# Replacements in an antibody Fv against a Kocuria ImmA/IrrE family metallo-endopeptidase

Target sequence: MFDPLALAGKHGILMQCAPLRASGGCTDGQRVWLDEHLTDLEARCALTHEIVNISRGYDRHQLAAMDDLVRAQTAWLLVPPEAITKHVGSQLDEWHLAQELGVTERMLVDRLHFASAVELQALREAGVLGWVAC

Starting Fv: VH: QVQLVQSGAEVKKPGASVKVSCKASGYTFTSYYIHWVRQAPGQGLEWMGYIIPYLGAASYHQNFKDRVTMTRDTSISTAYMELSRLRSDDTAVYYCARNLGPFPPFFAMGIWGQGTTVTVSS VL: DIVMSQSPSSLSASVGDRVTITCKSSQSLYSRSYSNNGLAWYQQKPGKSPKLLIYWASNRASGVPDRFSGSGSGTDFTLTISSLQPEDFATYYCQQQGDYSTFGQGTKLEIK

Backbone model:
Amino acid sequence: MFDPLALAGKHGILMQCAPLRASGGCTDGQRVWLDEHLTDLEARCALTHEIVNISRGYDRHQLAAMDDLVRAQTAWLLVPPEAITKHVGSQLDEWHLAQELGVTERMLVDRLHFASAVELQALREAGVLGWVAC
Amino acid sequence: QVQLVQSGAEVKKPGASVKVSCKASGYTFTSYYIHWVRQAPGQGLEWMGYIIPYLGAASYHQNFKDRVTMTRDTSISTAYMELSRLRSDDTAVYYCARNLGPFPPFFAMGIWGQGTTVTVSS
Amino acid sequence: DIVMSQSPSSLSASVGDRVTITCKSSQSLYSRSYSNNGLAWYQQKPGKSPKLLIYWASNRASGVPDRFSGSGSGTDFTLTISSLQPEDFATYYCQQQGDYSTFGQGTKLEIK
């Protein structure tokens, strides 16, 4: 399983908890602040997001296109092919699948949002996601 | 070193089939899409489709969908493109190419094989 | 199919010139999923495989010299070489990505 704490340590990224208003995490390019009320899953996702942001050349005034690239890469690191293949035939709903993958529901939604239509259809056919009847 | 190495040149008669291989090395084969692109002599690039190696699912351009099959063998990190019912106008160089980055949005073709010449003649 | 039309079909220019190649798509290339335009540029020299220059309309691929830049959105896109070098003699292709992909017909750049 991808470990953002180990990655932060390897790159000398300093971490601190803080009462954040608008987000679960932020960075100045050297440190990452995580909101003090995050669950473990939320913290894992938020820390990964800020590490990716730093690795792609953090800029306080990033273009919207760069933000989507950070989100897409974050989702890929947290939900890679090997993690998904463990759930072939599971028919899990999004909440249960997110728990099994060790990510927030929002992160799983991002992973699916940035997937190709061909990938999404193949995941449904493989039974990775359960069909929602209503 | 990331690379894609394709099988050698093929000479075929009309009506036959050809299967071109594309062996990947230097990266995690299942993490990246593989595209197939061809180029007829003196012509531009023509996209044929791609395969998602970890799922085995493929997407084909409308012009090829009833004649092309894209497959892979993850145990040897190799993608395949098979084109059936060959015609003389299928004479071209066939390329495999990998997405620039793992997974969308990095769909641009960042790594290319050396090309495989397929000649279809009577 | 989305048709990609490049202009000009060919051109000659001198070392040091600013060169502009355009690409027009028959439909908008904006992707809501990625909040960007699915447009790439490639360079191909005779007898060689294509080489990626630009992805997402304006992002330069690793190892591509700074003189190459991409711009545009929607249906109109531009590749600019700010100071042409002798090694830039090649054919240039634009490519759209969506449910499927198509290439422009190519622009042959000859150095005087």

The site on the endopeptidase was largely helical. VH faced target W76, P81 to T85, and S116 to L123, while VL faced target A65 to L69, H113 and F114. Numbering is sequential along each chain, and binder residues are marked VH or VL. All structures and binding effects described here were computed, not measured. Each mutant was made from and compared with the baseline, the best design up to that point.

## VH F103->Y

In CDR-H3, VH F103 rested against target W76. Adding a hydroxyl was predicted to be neutral, and the baseline stood. Tyrosine kept that contact and reached target A72, while VH Y33 gained a hydrogen bond to target E119. Extra contacts alone did not make a better design.

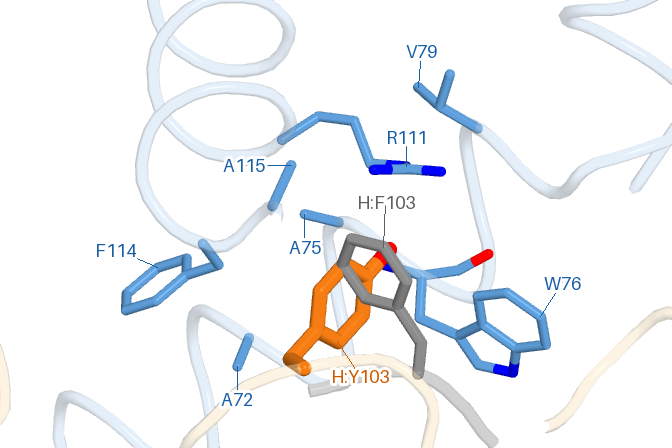
VH F103->Y, with the old side chain in gray, the new one in orange, and target residues including A72 and W76 in blue. The close-ups each come from a single predicted structure, whose polar contacts are dashed; the description keeps to bonds found in a majority of the models.

## VH Y54->H

VH Y54, in CDR-H2, lay against target P81, T85 and E119 and hydrogen-bonded to that glutamate. Histidine was predicted to be deleterious. The mutant could not be placed reliably, but a smaller ring may fail to span the same partners.

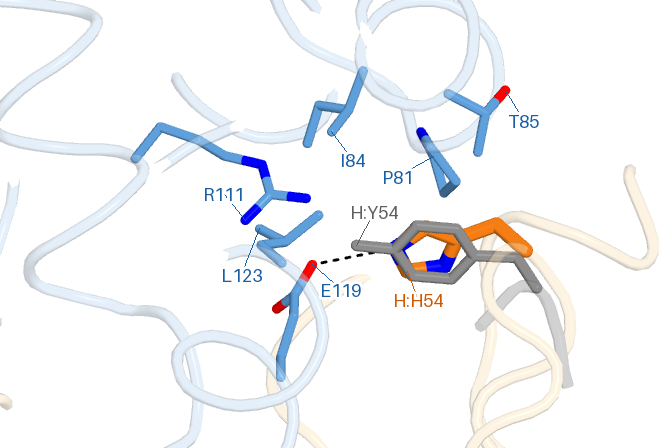
VH Y54->H near target P81, T85 and E119.

## VH F103->V

This replacement exchanged the ring touching target W76 for a small, branched side chain. The predicted effect was neutral, so phenylalanine stayed. Valine contacted target A72 and W76, suggesting that nonpolar contact here did not require an aromatic ring.

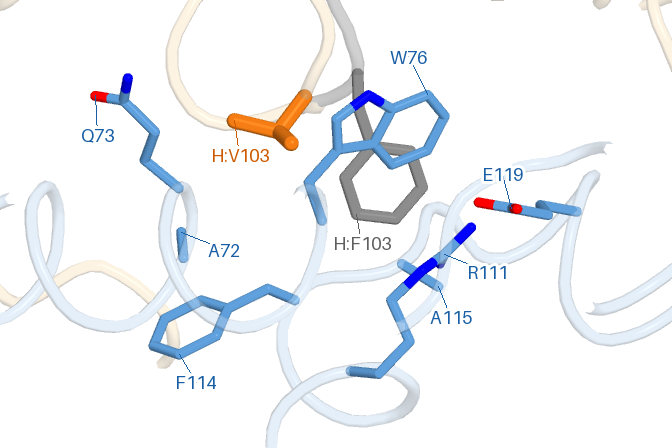
VH F103->V beside target A72, Q73 and W76.

## VH I52->M

VH I52 in CDR-H2 sat against target V118 and E119. The prediction for methionine was deleterious. No dependable structure emerged; possibly the compact, branched isoleucine fitted this helix better than a longer, flexible chain.

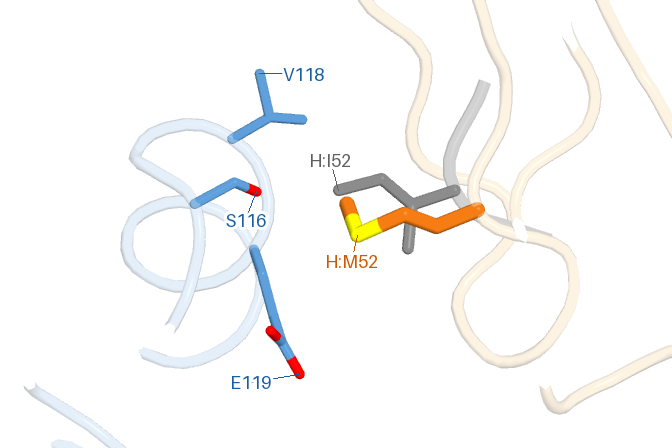
VH I52->M with target S116, V118 and E119.

## VH S31->L

In CDR-H1, VH S31 only grazed target W76 and P81. Leucine was predicted to be deleterious. Its contacts were uncertain, but nonpolar bulk may be a poor match beside the charged target E82.

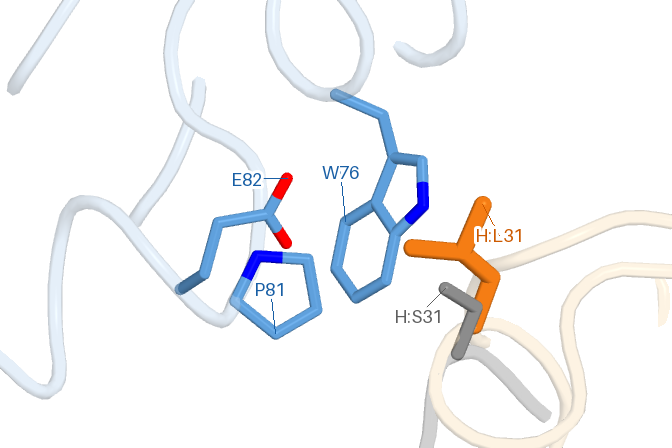
VH S31->L near target W76, P81 and E82.

## VH Y54->F

This replacement kept the ring that met target P81 and T85 but removed the hydroxyl able to bond with target E119. It was computed to be deleterious. Although the binding geometry was unresolved, so small a chemical change pointed to the hydrogen bond as important.

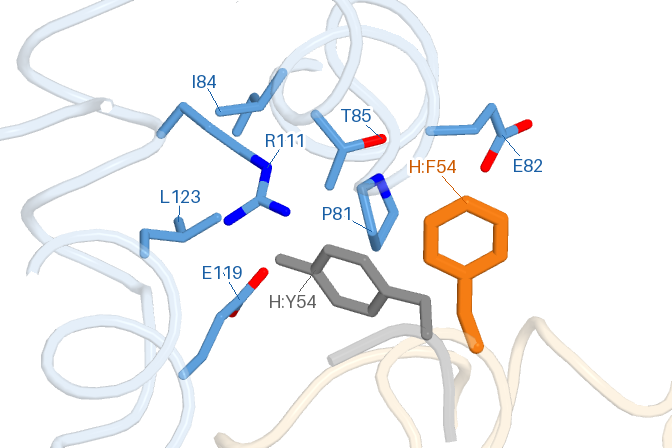
VH Y54->F among target P81, T85 and E119.

## VL S33->F

VL S33, in CDR-L1, touched target H113 and hydrogen-bonded to it through the serine's backbone. A deleterious effect was predicted for phenylalanine. The complex could not be modelled with confidence, though a bulky, rigid ring may have crowded target H113 and F114.

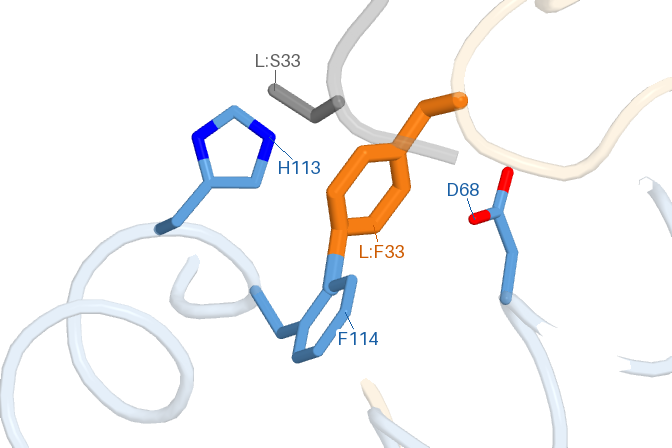
VL S33->F beside target D68, H113 and F114.

## VH P102->Q

VH P102 in CDR-H3 leaned on target W76. Glutamine was predicted to be neutral and was not kept. It only brushed the tryptophan. Meanwhile, VH Y54 gained contact with target I84, and VH Y33 lost its packing against target S116. The proline ring thus seemed dispensable.

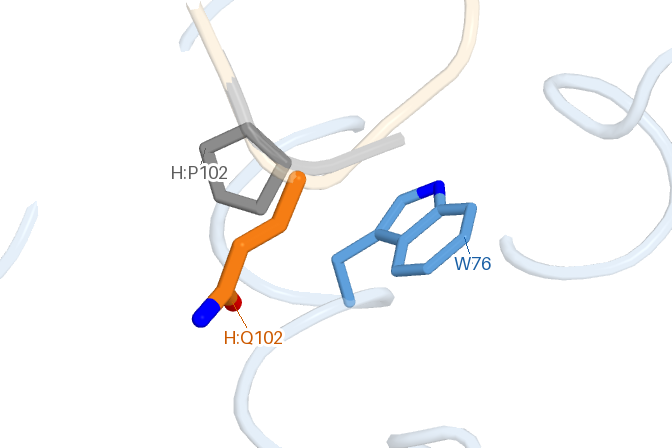
VH P102->Q next to target W76.

## VH S31->Y

The serine that skimmed target W76 and P81 became tyrosine. This was predicted to be beneficial, and the mutant became the baseline. VH Y31 packed against target P81 and E82 and hydrogen-bonded to the latter. In addition, VH Y54 reached target I84, and the VH P102 backbone bonded to target W76. Unlike leucine, tyrosine offered both a flat surface for the proline and a donor for the carboxylate, which probably explained the difference.

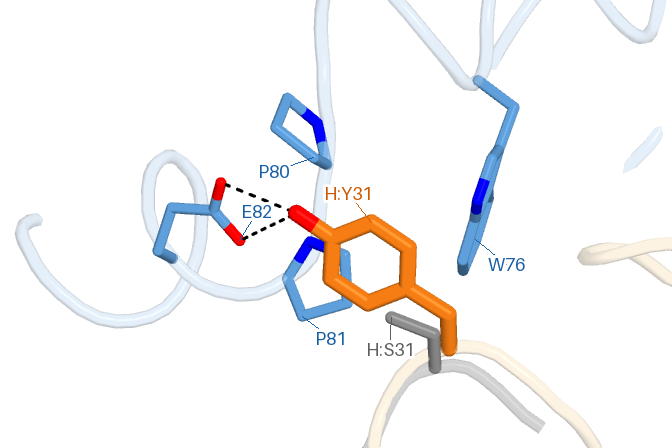
VH S31->Y with target W76, P81 and E82.

## VL D99->T

In CDR-L3, VL D99 made glancing contact with target A117. Threonine was predicted to be deleterious. It held no persistent contact with the target. Losing the negative charge or adding a branch near the backbone might have mattered, but the sparse contacts did not explain the result.

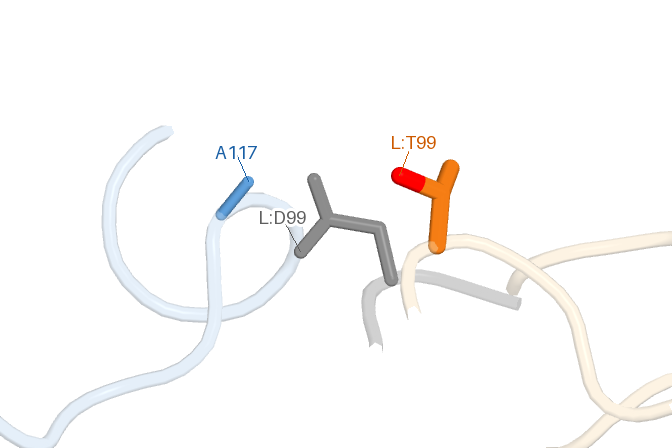
VL D99->T near target A117.

## VH Y54->D

VH Y54 now touched target P81, I84, T85 and E119, retaining its hydrogen bond. Aspartate was predicted to be strongly deleterious. No reliable arrangement was found. A short acid would plausibly give up the ring's packing and also repel target E119.

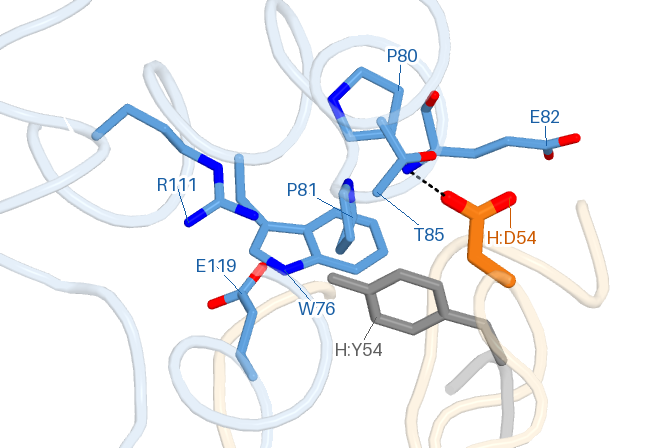
VH Y54->D among target P81, E82, T85 and E119.

## VH Y31->F

VH Y31 lay against target P81 and E82 and bonded to the glutamate. Removing its hydroxyl had a strongly deleterious predicted effect. The mutant's placement was uncertain, but together with the leucine result, this suggested that the position rewarded a well-placed hydrogen bond donor and not bulk alone.

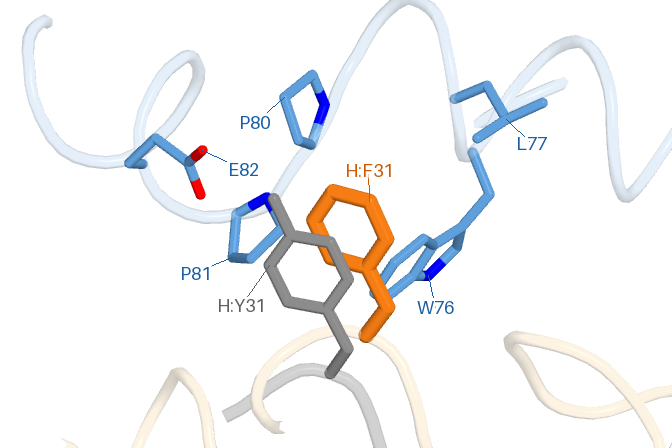
VH Y31->F beside target W76, P81 and E82.

## VH Y33->H

VH Y33 in CDR-H1 touched and hydrogen-bonded to S116 in a target loop. Histidine was computed to be neutral, leaving the baseline unchanged. It made no lasting target contact. The backbone bond from VH P102 to target W76 also disappeared, as did contact between VH P104 and target A115. These interactions apparently mattered less than the bonds to the target glutamates.

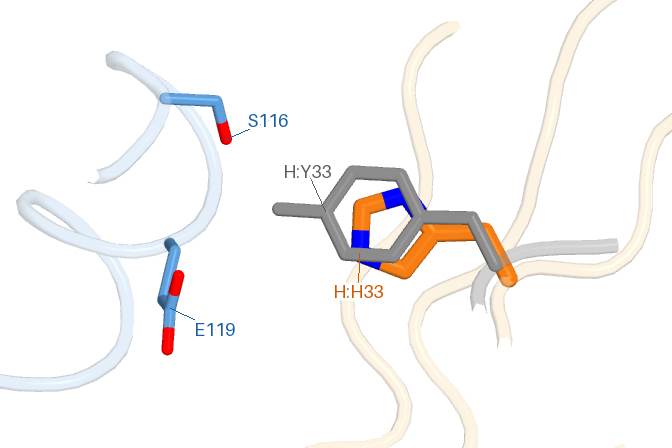
VH Y33->H with target S116 and E119.

## VL D99->E

The aspartate at the fringe of target A117 was lengthened by a methylene group. The replacement was predicted to be beneficial and joined VH Y31 in the baseline. Glutamate only brushed target A117 and V118, too little to explain the gain. Given the threonine result, keeping the charge while extending its reach may have helped.

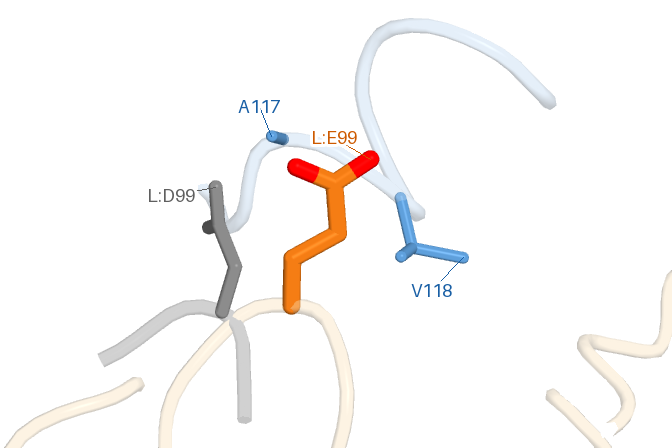
VL D99->E near target A117 and V118.

## VL S33->K

In this baseline, VL S33 lightly touched target D68, H113 and F114. Lysine was predicted to be beneficial and was carried forward. It lay along target H113 and F114 and hydrogen-bonded to the backbone of target A115, while VL W56 regained contact with target L69. A flexible chain ending in a donor could probably follow this surface and reach a backbone carbonyl, as phenylalanine could not.

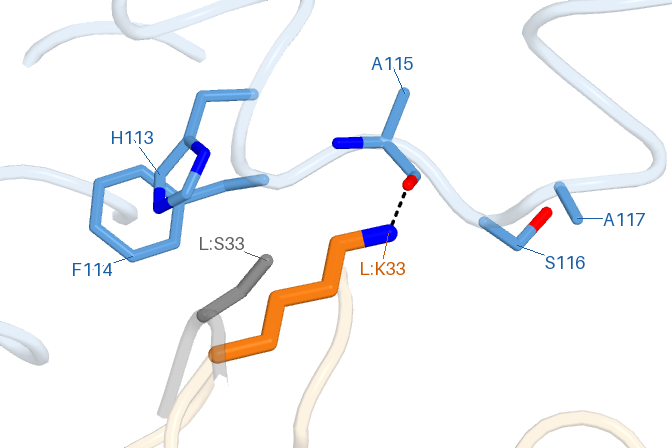
VL S33->K alongside target H113, F114 and A115.

## VH Y54->R

Before this replacement, VH Y54 contacted target P81, I84 and E119, still bonding to the glutamate. Arginine was predicted to be strongly deleterious, so tyrosine remained. There was no trustworthy model of its contacts, but a complementary charge apparently could not substitute for the shape of the ring and the position of its hydroxyl.

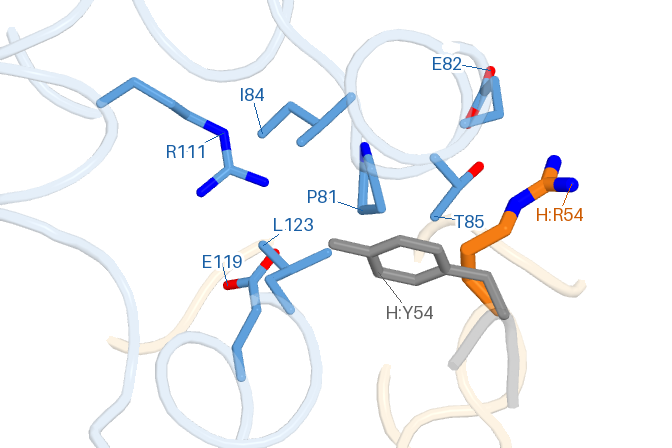
VH Y54->R among target P81, I84 and E119.

## The resulting design

The best design combined VH S31->Y / VL S33->K / VL D99->E. Together, these replacements were predicted to be strongly beneficial relative to the start, and the interface was modelled with moderate confidence. In this complex, VL E99 packed against target S116 and A117 and bonded to the alanine's backbone, contacts not seen when it was introduced.

Final Fv: VH: QVQLVQSGAEVKKPGASVKVSCKASGYTFTYYYIHWVRQAPGQGLEWMGYIIPYLGAASYHQNFKDRVTMTRDTSISTAYMELSRLRSDDTAVYYCARNLGPFPPFFAMGIWGQGTTVTVSS VL: DIVMSQSPSSLSASVGDRVTITCKSSQSLYSRKYSNNGLAWYQQKPGKSPKLLIYWASNRASGVPDRFSGSGSGTDFTLTISSLQPEDFATYYCQQQGEYSTFGQGTKLEIK

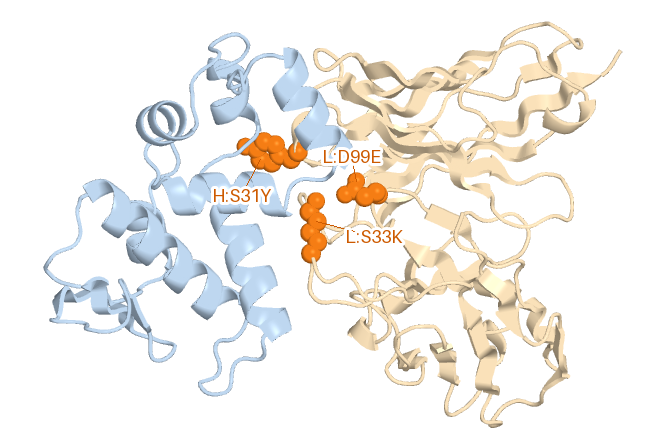
The whole final complex, with the target in pale blue, the binder in pale orange, and side chains that differ from the start as orange spheres.

## What this target wanted from a binder

The predictions favored tyrosines at VH 31 and VH 54, each with its ring against target P81 and a hydrogen bond to a target glutamate, E82 and E119 respectively. Near the target's A115 to A117 stretch, they favored long, polar side chains able to reach the backbone: lysine at VL 33 and glutamate at VL 99. Isoleucine was preferred to methionine at VH 52, against target V118 and E119.

Other positions were more forgiving. VH 103 accepted tyrosine or valine, VH 102 glutamine, and VH 33 histidine. Further contacts, including VH L55 with target A122 and L123, VL S35 with target D68, and VL W56 with target L69, were not tested by replacement.

The predictions argued against phenylalanine, histidine or a charged residue such as aspartate or arginine at VH 54, and against threonine at VL 99. At VH 31 and VL 33, they disfavored purely nonpolar bulk: larger side chains were favored only when they also brought a hydrogen bond donor.